The target is a YybH family protein from Streptosporangiaceae.

Target sequence: MMAEHAQSLSPVNSQVRQKALRPQDLQPLFVERVNARDLEGLEELYEPDAALHYPAGHIAQGIEEIRLVLRDFLAAEPLMTAEPVSAVLAGDLALTSGVWTMEIAGPDGRPFHATGQTAEVARRQADGTWRMIIDEPDFVRPRD

Starting nanobody, numbered sequentially along the chain: EVQLVESGGGLVQAGGSLRLSCVASGILFDFFFWAWYRQPPGNERDWVATIFFFFTFYADSVKGRFTVSRDNAKNTLYLQMNSLEPEDTATYYCWDEGHKIWGQGTLVTVSS

Predicted starting complex, target first:
Amino acid sequence: MMAEHAQSLSPVNSQVRQKALRPQDLQPLFVERVNARDLEGLEELYEPDAALHYPAGHIAQGIEEIRLVLRDFLAAEPLMTAEPVSAVLAGDLALTSGVWTMEIAGPDGRPFHATGQTAEVARRQADGTWRMIIDEPDFVRPRD
Amino acid sequence: EVQLVESGGGLVQAGGSLRLSCVASGILFDFFFWAWYRQPPGNERDWVATIFFFFTFYADSVKGRFTVSRDNAKNTLYLQMNSLEPEDTATYYCWDEGHKIWGQGTLVTVSS
Repeated sequence: MMAEHAQSLSPVNSQVRQKALRPQDLQPLFVERVNARDLEGLEELYEPDAALHYPAGHIAQGIEEIRLVLRDFLAAEPLMTAEPVSAVLAGDLALTSGVWTMEIAGPDGRPFHATGQTAEVARRQADGTWRMIIDEPDFVRPRD
Repeated sequence: EVQLVESGGGLVQAGGSLRLSCVASGILFDFFFWAWYRQPPGNERDWVATIFFFFTFYADSVKGRFTVSRDNAKNTLYLQMNSLEPEDTATYYCWDEGHKIWGQGTLVTVSS
């Protein structure tokens, strides 16, 4: 097997991605970047010291751990949607909520489907855009 | 580099229980798209159960008898098998869909 040489790299990190202009924009941007397999873009949605609550009591603390969670999540090649439900602002903080769906590969070409409810705490940045500081993707609610 | 090692297989009588383990190395956290498959003697490998994020999925033949779970601190996937039947006899394999790797397998034999 021949290894491909990286002959040159463009400074693609200088290209501006759309930022969250409102706290409720974070969920659609997250989904868009998951579906595009854009790990760097996903990381940009978090503050460097954010916390991502993960099932079974695991918390990824800080961007280094969050990157690992996101990388492994993307390796499963999920296809997601999300619908923001609410955003409640208090100063530079917002509590956001939403619902998401996800499709992942299953046996015999039949996908597994999942849905869930998420909540986030977001903070306004100096440039007026928003990033997550707490991400709770499995926010359990009573179902009707 | 991720490696998967299964254990816990053995001989058990019908109606009995057995817990299989799959230990993953090289993983710092447990967002795994993991599955159990089994290969009965002389047959193809069949899907048994899957865990992904907070969700579990089961083949119809094992629903209600088998439970997949994980222990984040030990990087370990479990398959609790209850009410075992001779038809459950197979080599059981752990599969990491996210990294596209198989474990080496552990043999379960259910006698009548």

All structures and outcomes described here are computed predictions, not laboratory measurements.

Design 1 introduces F55I+F57Q in CDR2, where F55 lies against target W100, M102 and A114, and F57 against target F112. The pair makes for a better predicted binder and becomes the incumbent. I55 retains only target A114, while Q57 hydrogen-bonds to the backbone of target H113. That bond may help, as may new packing by CDR3.

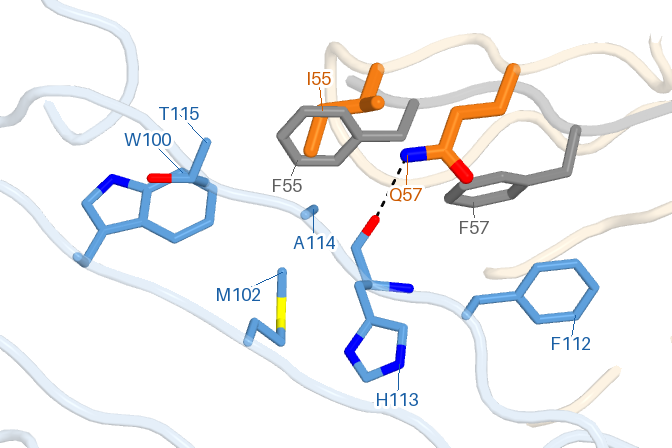
F55I+F57Q near target W100, M102, F112, H113 and A114, with old side chains gray, new ones orange and target residues blue. Here and below, any dashes link polar atoms that lie close in one sampled model; the text counts only contacts that most of the models share.

Design 2 carries T50E+K100R. T50 in CDR2 rests on target F112, and K100 in CDR3 grazes target A75, A76 and E77. Predicted affinity goes down, and the incumbent stays. R100 forms a salt bridge with target E77, but E50 puts a carboxylate against target F112, possibly at a greater cost in desolvation.

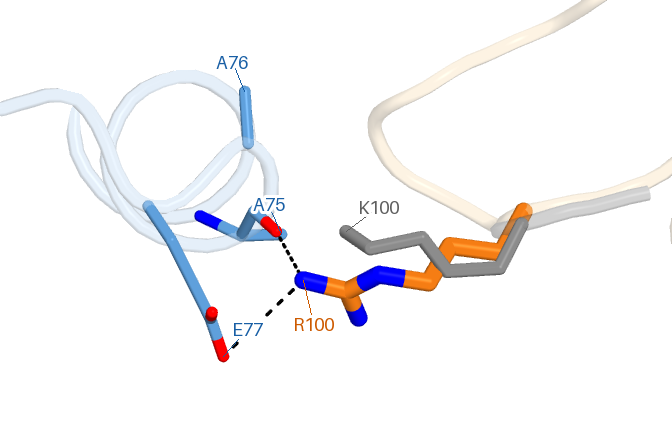
K100R beside target A75, A76 and E77.

Design 3 combines F52W+F54K+W95V. F52 contacts target F73, M102 and I104; F54 contacts target W100, P137 and D138; and W95 covers target P107. With these installed, the binder is predicted to be inferior and is set aside. The pose shifts, W52 reaches target F112 and A114, and K54 pairs with target D138, while V95 has no stable partner. Lost aromatic packing may outweigh the salt bridge.

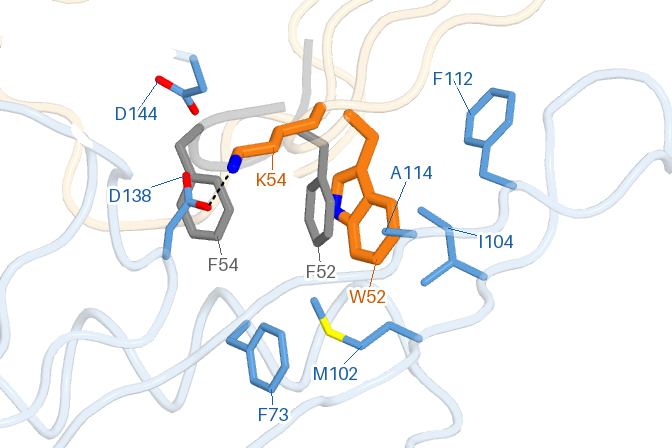
F52W+F54K with target F73, M102, I104, F112, A114 and D138.

Design 4 makes F31N in CDR1, replacing a ring that meets target Y54, D72 and F73. The substitution leaves the modelled binder essentially unchanged, and design 1 remains the incumbent. N31 only brushes target Y54, so the ring appears dispensable despite its contacts.

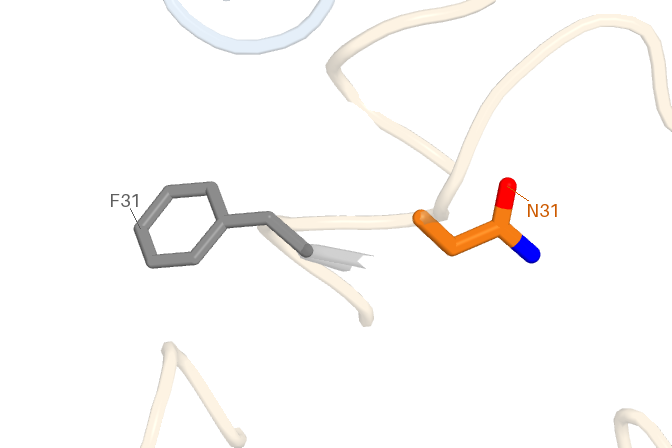
F31N, with the old binder overlaid on the new pose and no target residue near enough to draw.

Design 5 tries F31N+K100N, altering both that ring and the lysine skirting target A75, A76 and E77. Computed affinity falls, and the pair is dropped. N31 grazes target D72, N100 makes no lasting contact, and binder E97 leaves target A76 and I104. Because F31N alone is neutral, K100N is the likelier cause, perhaps through lost reach and charge.

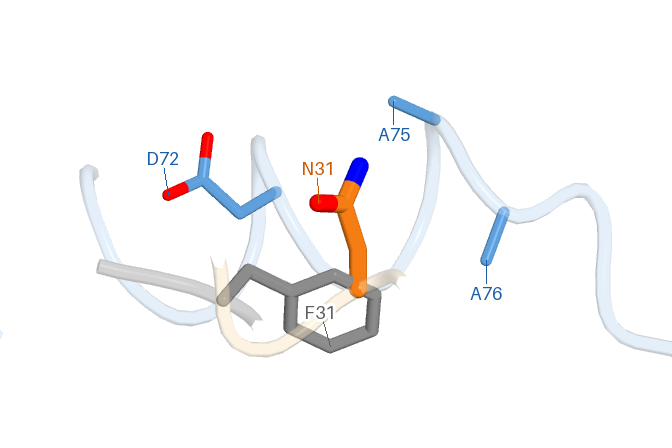
F31N near target D72, A75 and A76, with the old binder overlaid on the new pose.

Design 6 installs F52L+K100Y. F52 sits against target F73, M102 and I104, and K100 lies at the margin near target E77. The binder is expected to prove inferior and is not kept. L52 only skims target M102 and I104, and Y100 skims target A105. Looser packing or the missing charge could be responsible.

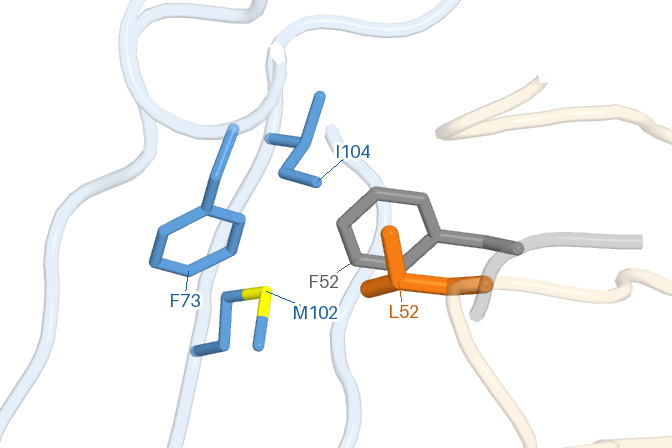
F52L with target F73, M102 and I104.

Design 7 pairs F31N with G98S in CDR3. F31 contacts target Y54, D72 and F73, while G98 lightly touches target A75 and A76. Together they make for a better predicted binder, the new incumbent. S98 nestles against target D72 and hydrogen-bonds to its backbone, and binder F32 picks up target Y54 and F73. Since F31N alone changes little, the serine probably supplies the gain.

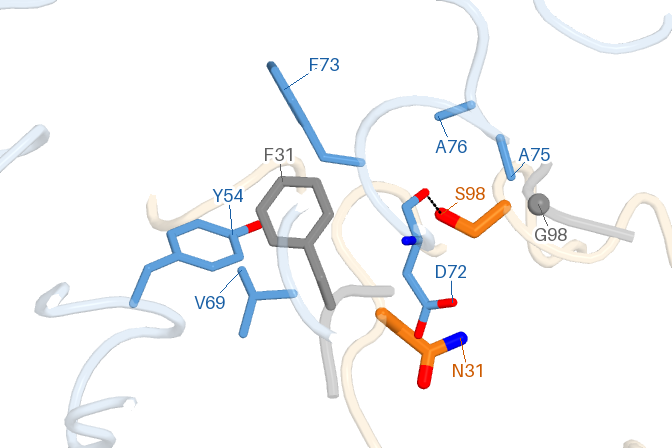
F31N+G98S with target Y54, V69, D72, F73, A75 and A76.

Design 8 places W95H+E97L in CDR3, where W95 covers target P107 and E97 lies along target A76, I104 and G106. Predicted affinity holds about steady, so the incumbent stands. H95 preserves the proline contact and L97 turns to target F112, apparently an even exchange.

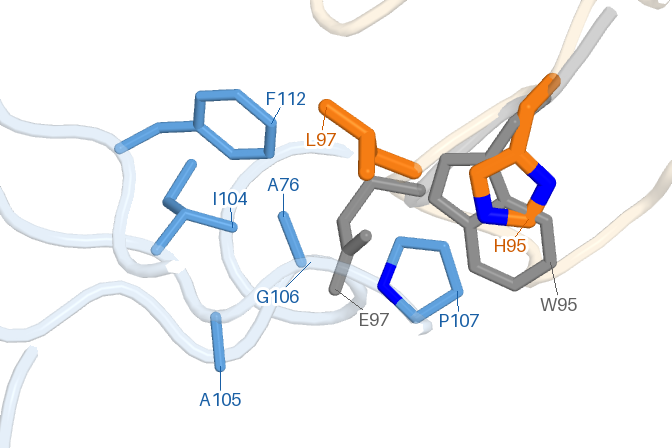
W95H+E97L with target A76, I104, G106, P107 and F112.

Design 9 makes S98F, replacing the serine bonded to the backbone of target D72. The modelled binder proves far inferior and is discarded. F98 still touches target D72 but cannot form the side-chain hydrogen bond. Binder E97 also loses target A76 and G106, and K100 loses its bond to the backbone of target A75, suggesting that the ring pushes CDR3 away.

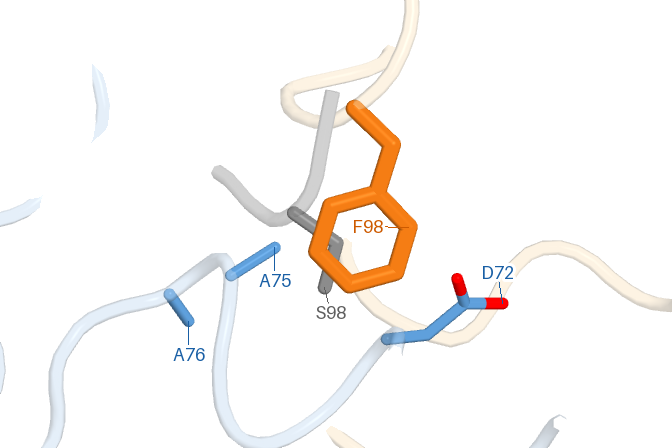
S98F beside target D72, A75 and A76.

Design 10 combines F32N+F33V+S98N. In CDR1, F32 lies among target Y54, V69, D72 and F73, and F33 spans target I104 and F112; S98 bonds to target D72. The result is a much worse predicted binder, which is not retained. The pose moves, N32 has no stable contact, and V33 keeps only target I104. N98 preserves the backbone bond, so the lost rings are plausible, though unisolated, causes.

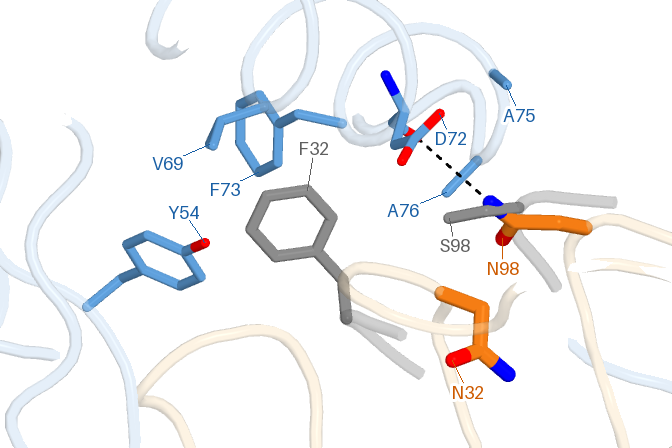
F32N+S98N with target Y54, V69, D72, F73, A75 and A76.

Design 11 introduces N31H+F32W. N31 brushes target Y54, and F32 occupies the patch formed by target Y54, V69, D72 and F73. Expected affinity goes down, leaving the incumbent in place. H31 finds no steady partner, while W32 keeps the whole patch and adds a hydrogen bond to the backbone of target V69. These contacts do not explain the decline.

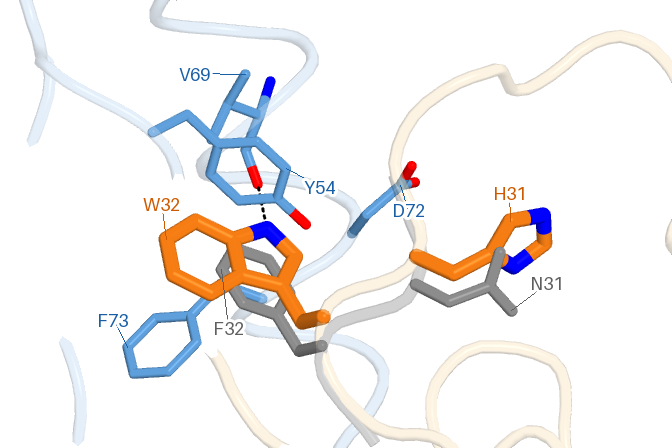
N31H+F32W with target Y54, V69, D72 and F73.

Design 12 makes E97K, reversing the charge of a side chain lying along target A76, I104 and G106. The binder is predicted to be superior and becomes the incumbent. K97 still rests on target A76 and I104, and adds a salt bridge with target E77 and a hydrogen bond to the backbone of target A105. Lysine likely suits this site because its stem packs while its tip complements the nearby acid.

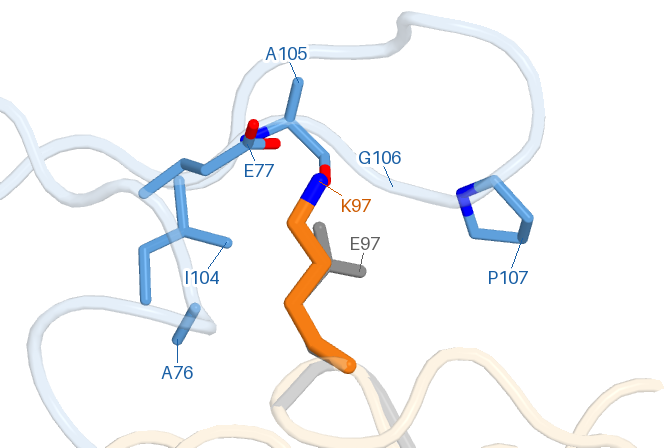
E97K with target A76, E77, I104, A105 and G106.

Design 13 carries F32P+F53N. F32 contacts target Y54, V69, D72 and F73, and F53 in CDR2 contacts target Y54, W100, M102 and P137. The pair makes for a far worse computed binder and is dropped. P32 loses target V69, and N53 leaves target W100, M102 and P137, hydrogen-bonding instead to target D138 and the backbone of A56. These bonds seem poor compensation for hydrophobic burial, and proline may also distort CDR1.

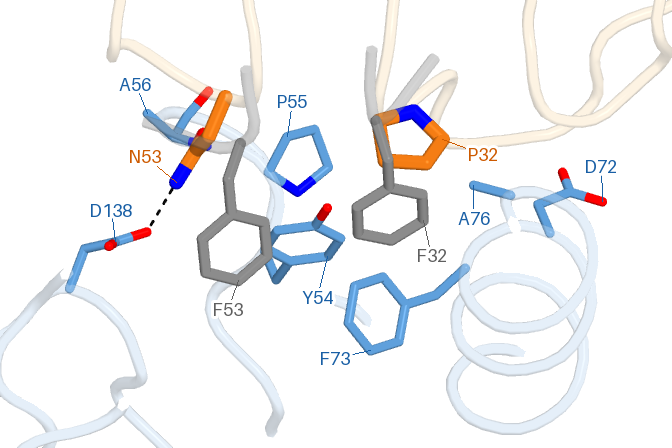
F32P+F53N with target Y54, P55, A56, D72, F73 and D138.

Design 14 makes F54L, where the ring lies against target Y54, P137 and D138. Modelled affinity is roughly unchanged, and the incumbent stays. L54 keeps target Y54 and D138, suggesting that a nonpolar side chain suffices without being aromatic.

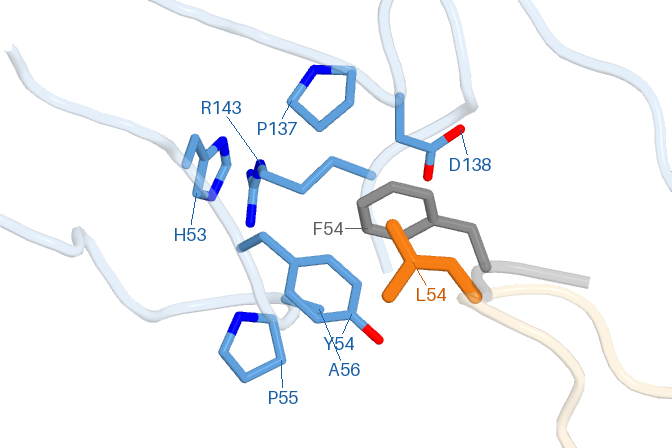
F54L with target Y54, P137 and D138.

Design 15 installs F33I+F52L+F53G. F33 spans target I104 and F112, F52 lies across the target strands bearing M102 to I104 and F112 to A114, and F53 contacts target Y54, W100, M102 and P137. The binder is expected to prove far inferior and is set aside. I33 keeps only target I104, L52 keeps target F112 and A114, and G53 has no stable contact. Shrinking these side chains together probably hollows out the interface.

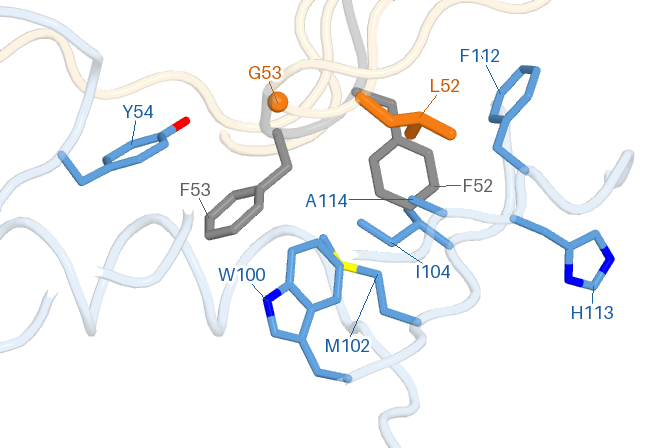
F52L+F53G with target Y54, W100, M102, I104, F112 and A114.

Design 16 combines F32I+F54I+I55V. F32 meets target Y54, V69, D72 and F73; F54 meets target Y54, P137 and D138; and I55 meets target A114. The predicted binder is about equivalent, so design 12 stands. I32 settles against target F73, A76, P78 and M102, I54 against target Y54, W100 and D138, and V55 only grazes target A114 and T115. Branched hydrophobic residues apparently repack well enough to replace the rings.

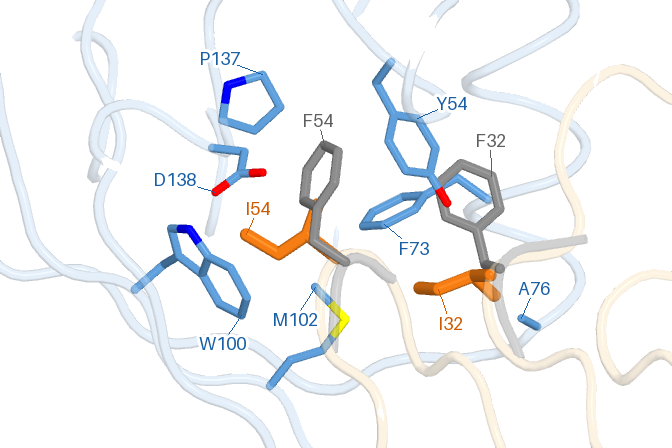
F32I+F54I with target Y54, F73, A76, W100, M102 and D138.

Design 17 introduces F29H+F52L+I55S. F29 in CDR1 rests on target L68 and bonds through its backbone to target D72, F52 spans the target strands around I104 and F112, and I55 contacts target A114. Predicted affinity goes up, and all three substitutions are kept. H29 lies against target L68, V69 and D72 and hydrogen-bonds to the aspartate. L52 holds target I104, F112, H113 and A114, while S55 skims A114. Histidine may suit this partly polar helix face, but no substitution is isolated, and the mixed results with F52L suggest that its effect depends on context.

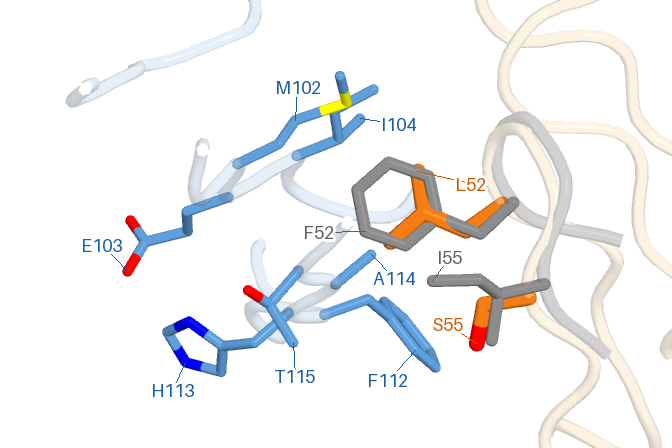
F52L+I55S with target M102, I104, F112, H113 and A114.

Design 17 is the best overall and is predicted to bind far better than the start, with a confidently modelled interface. It carries F29H+F31N+F52L+F55S+F57Q+E97K+G98S.

Final sequence: EVQLVESGGGLVQAGGSLRLSCVASGILHDNFFWAWYRQPPGNERDWVATILFFSTQYADSVKGRFTVSRDNAKNTLYLQMNSLEPEDTATYYCWDKSHKIWGQGTLVTVSS

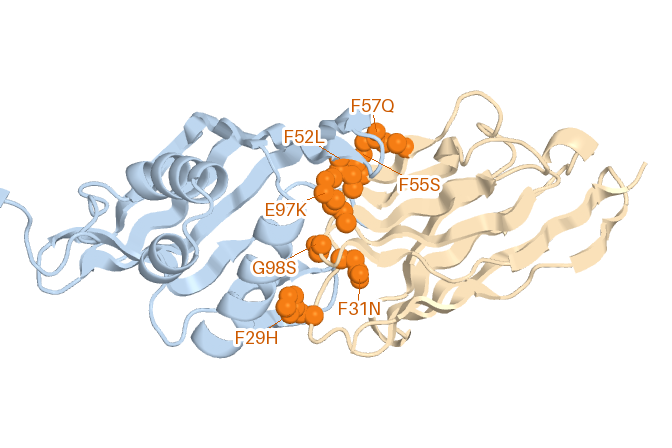
The final complex, with the target pale blue, the binder pale orange and side chains that differ from the start as orange spheres.

The predictions favor a hydrophobic center: binder F32 against target Y54, V69 and F73, F33 and L52 over target I104 and F112, and F53 against target W100, M102 and P137. Binder position 54 accepts phenylalanine, leucine or isoleucine, and a ring at 95 covers target P107, whereas 31 and 55 need no aromatic residue.

Around this center they favor well-placed polar groups, most clearly lysine at binder position 97 for target E77 and a small serine at 98 for the backbone of target D72. Binder H29, Q57 and K100 add bonds to target D72, H113 and A75 respectively, though their individual benefits are less certain. The predictions argue against a bulky ring at 98 and, on the evidence of combined substitutions, against replacing K100, placing an acid at 50, shrinking F33 or F53, or putting asparagine, proline or tryptophan at 32.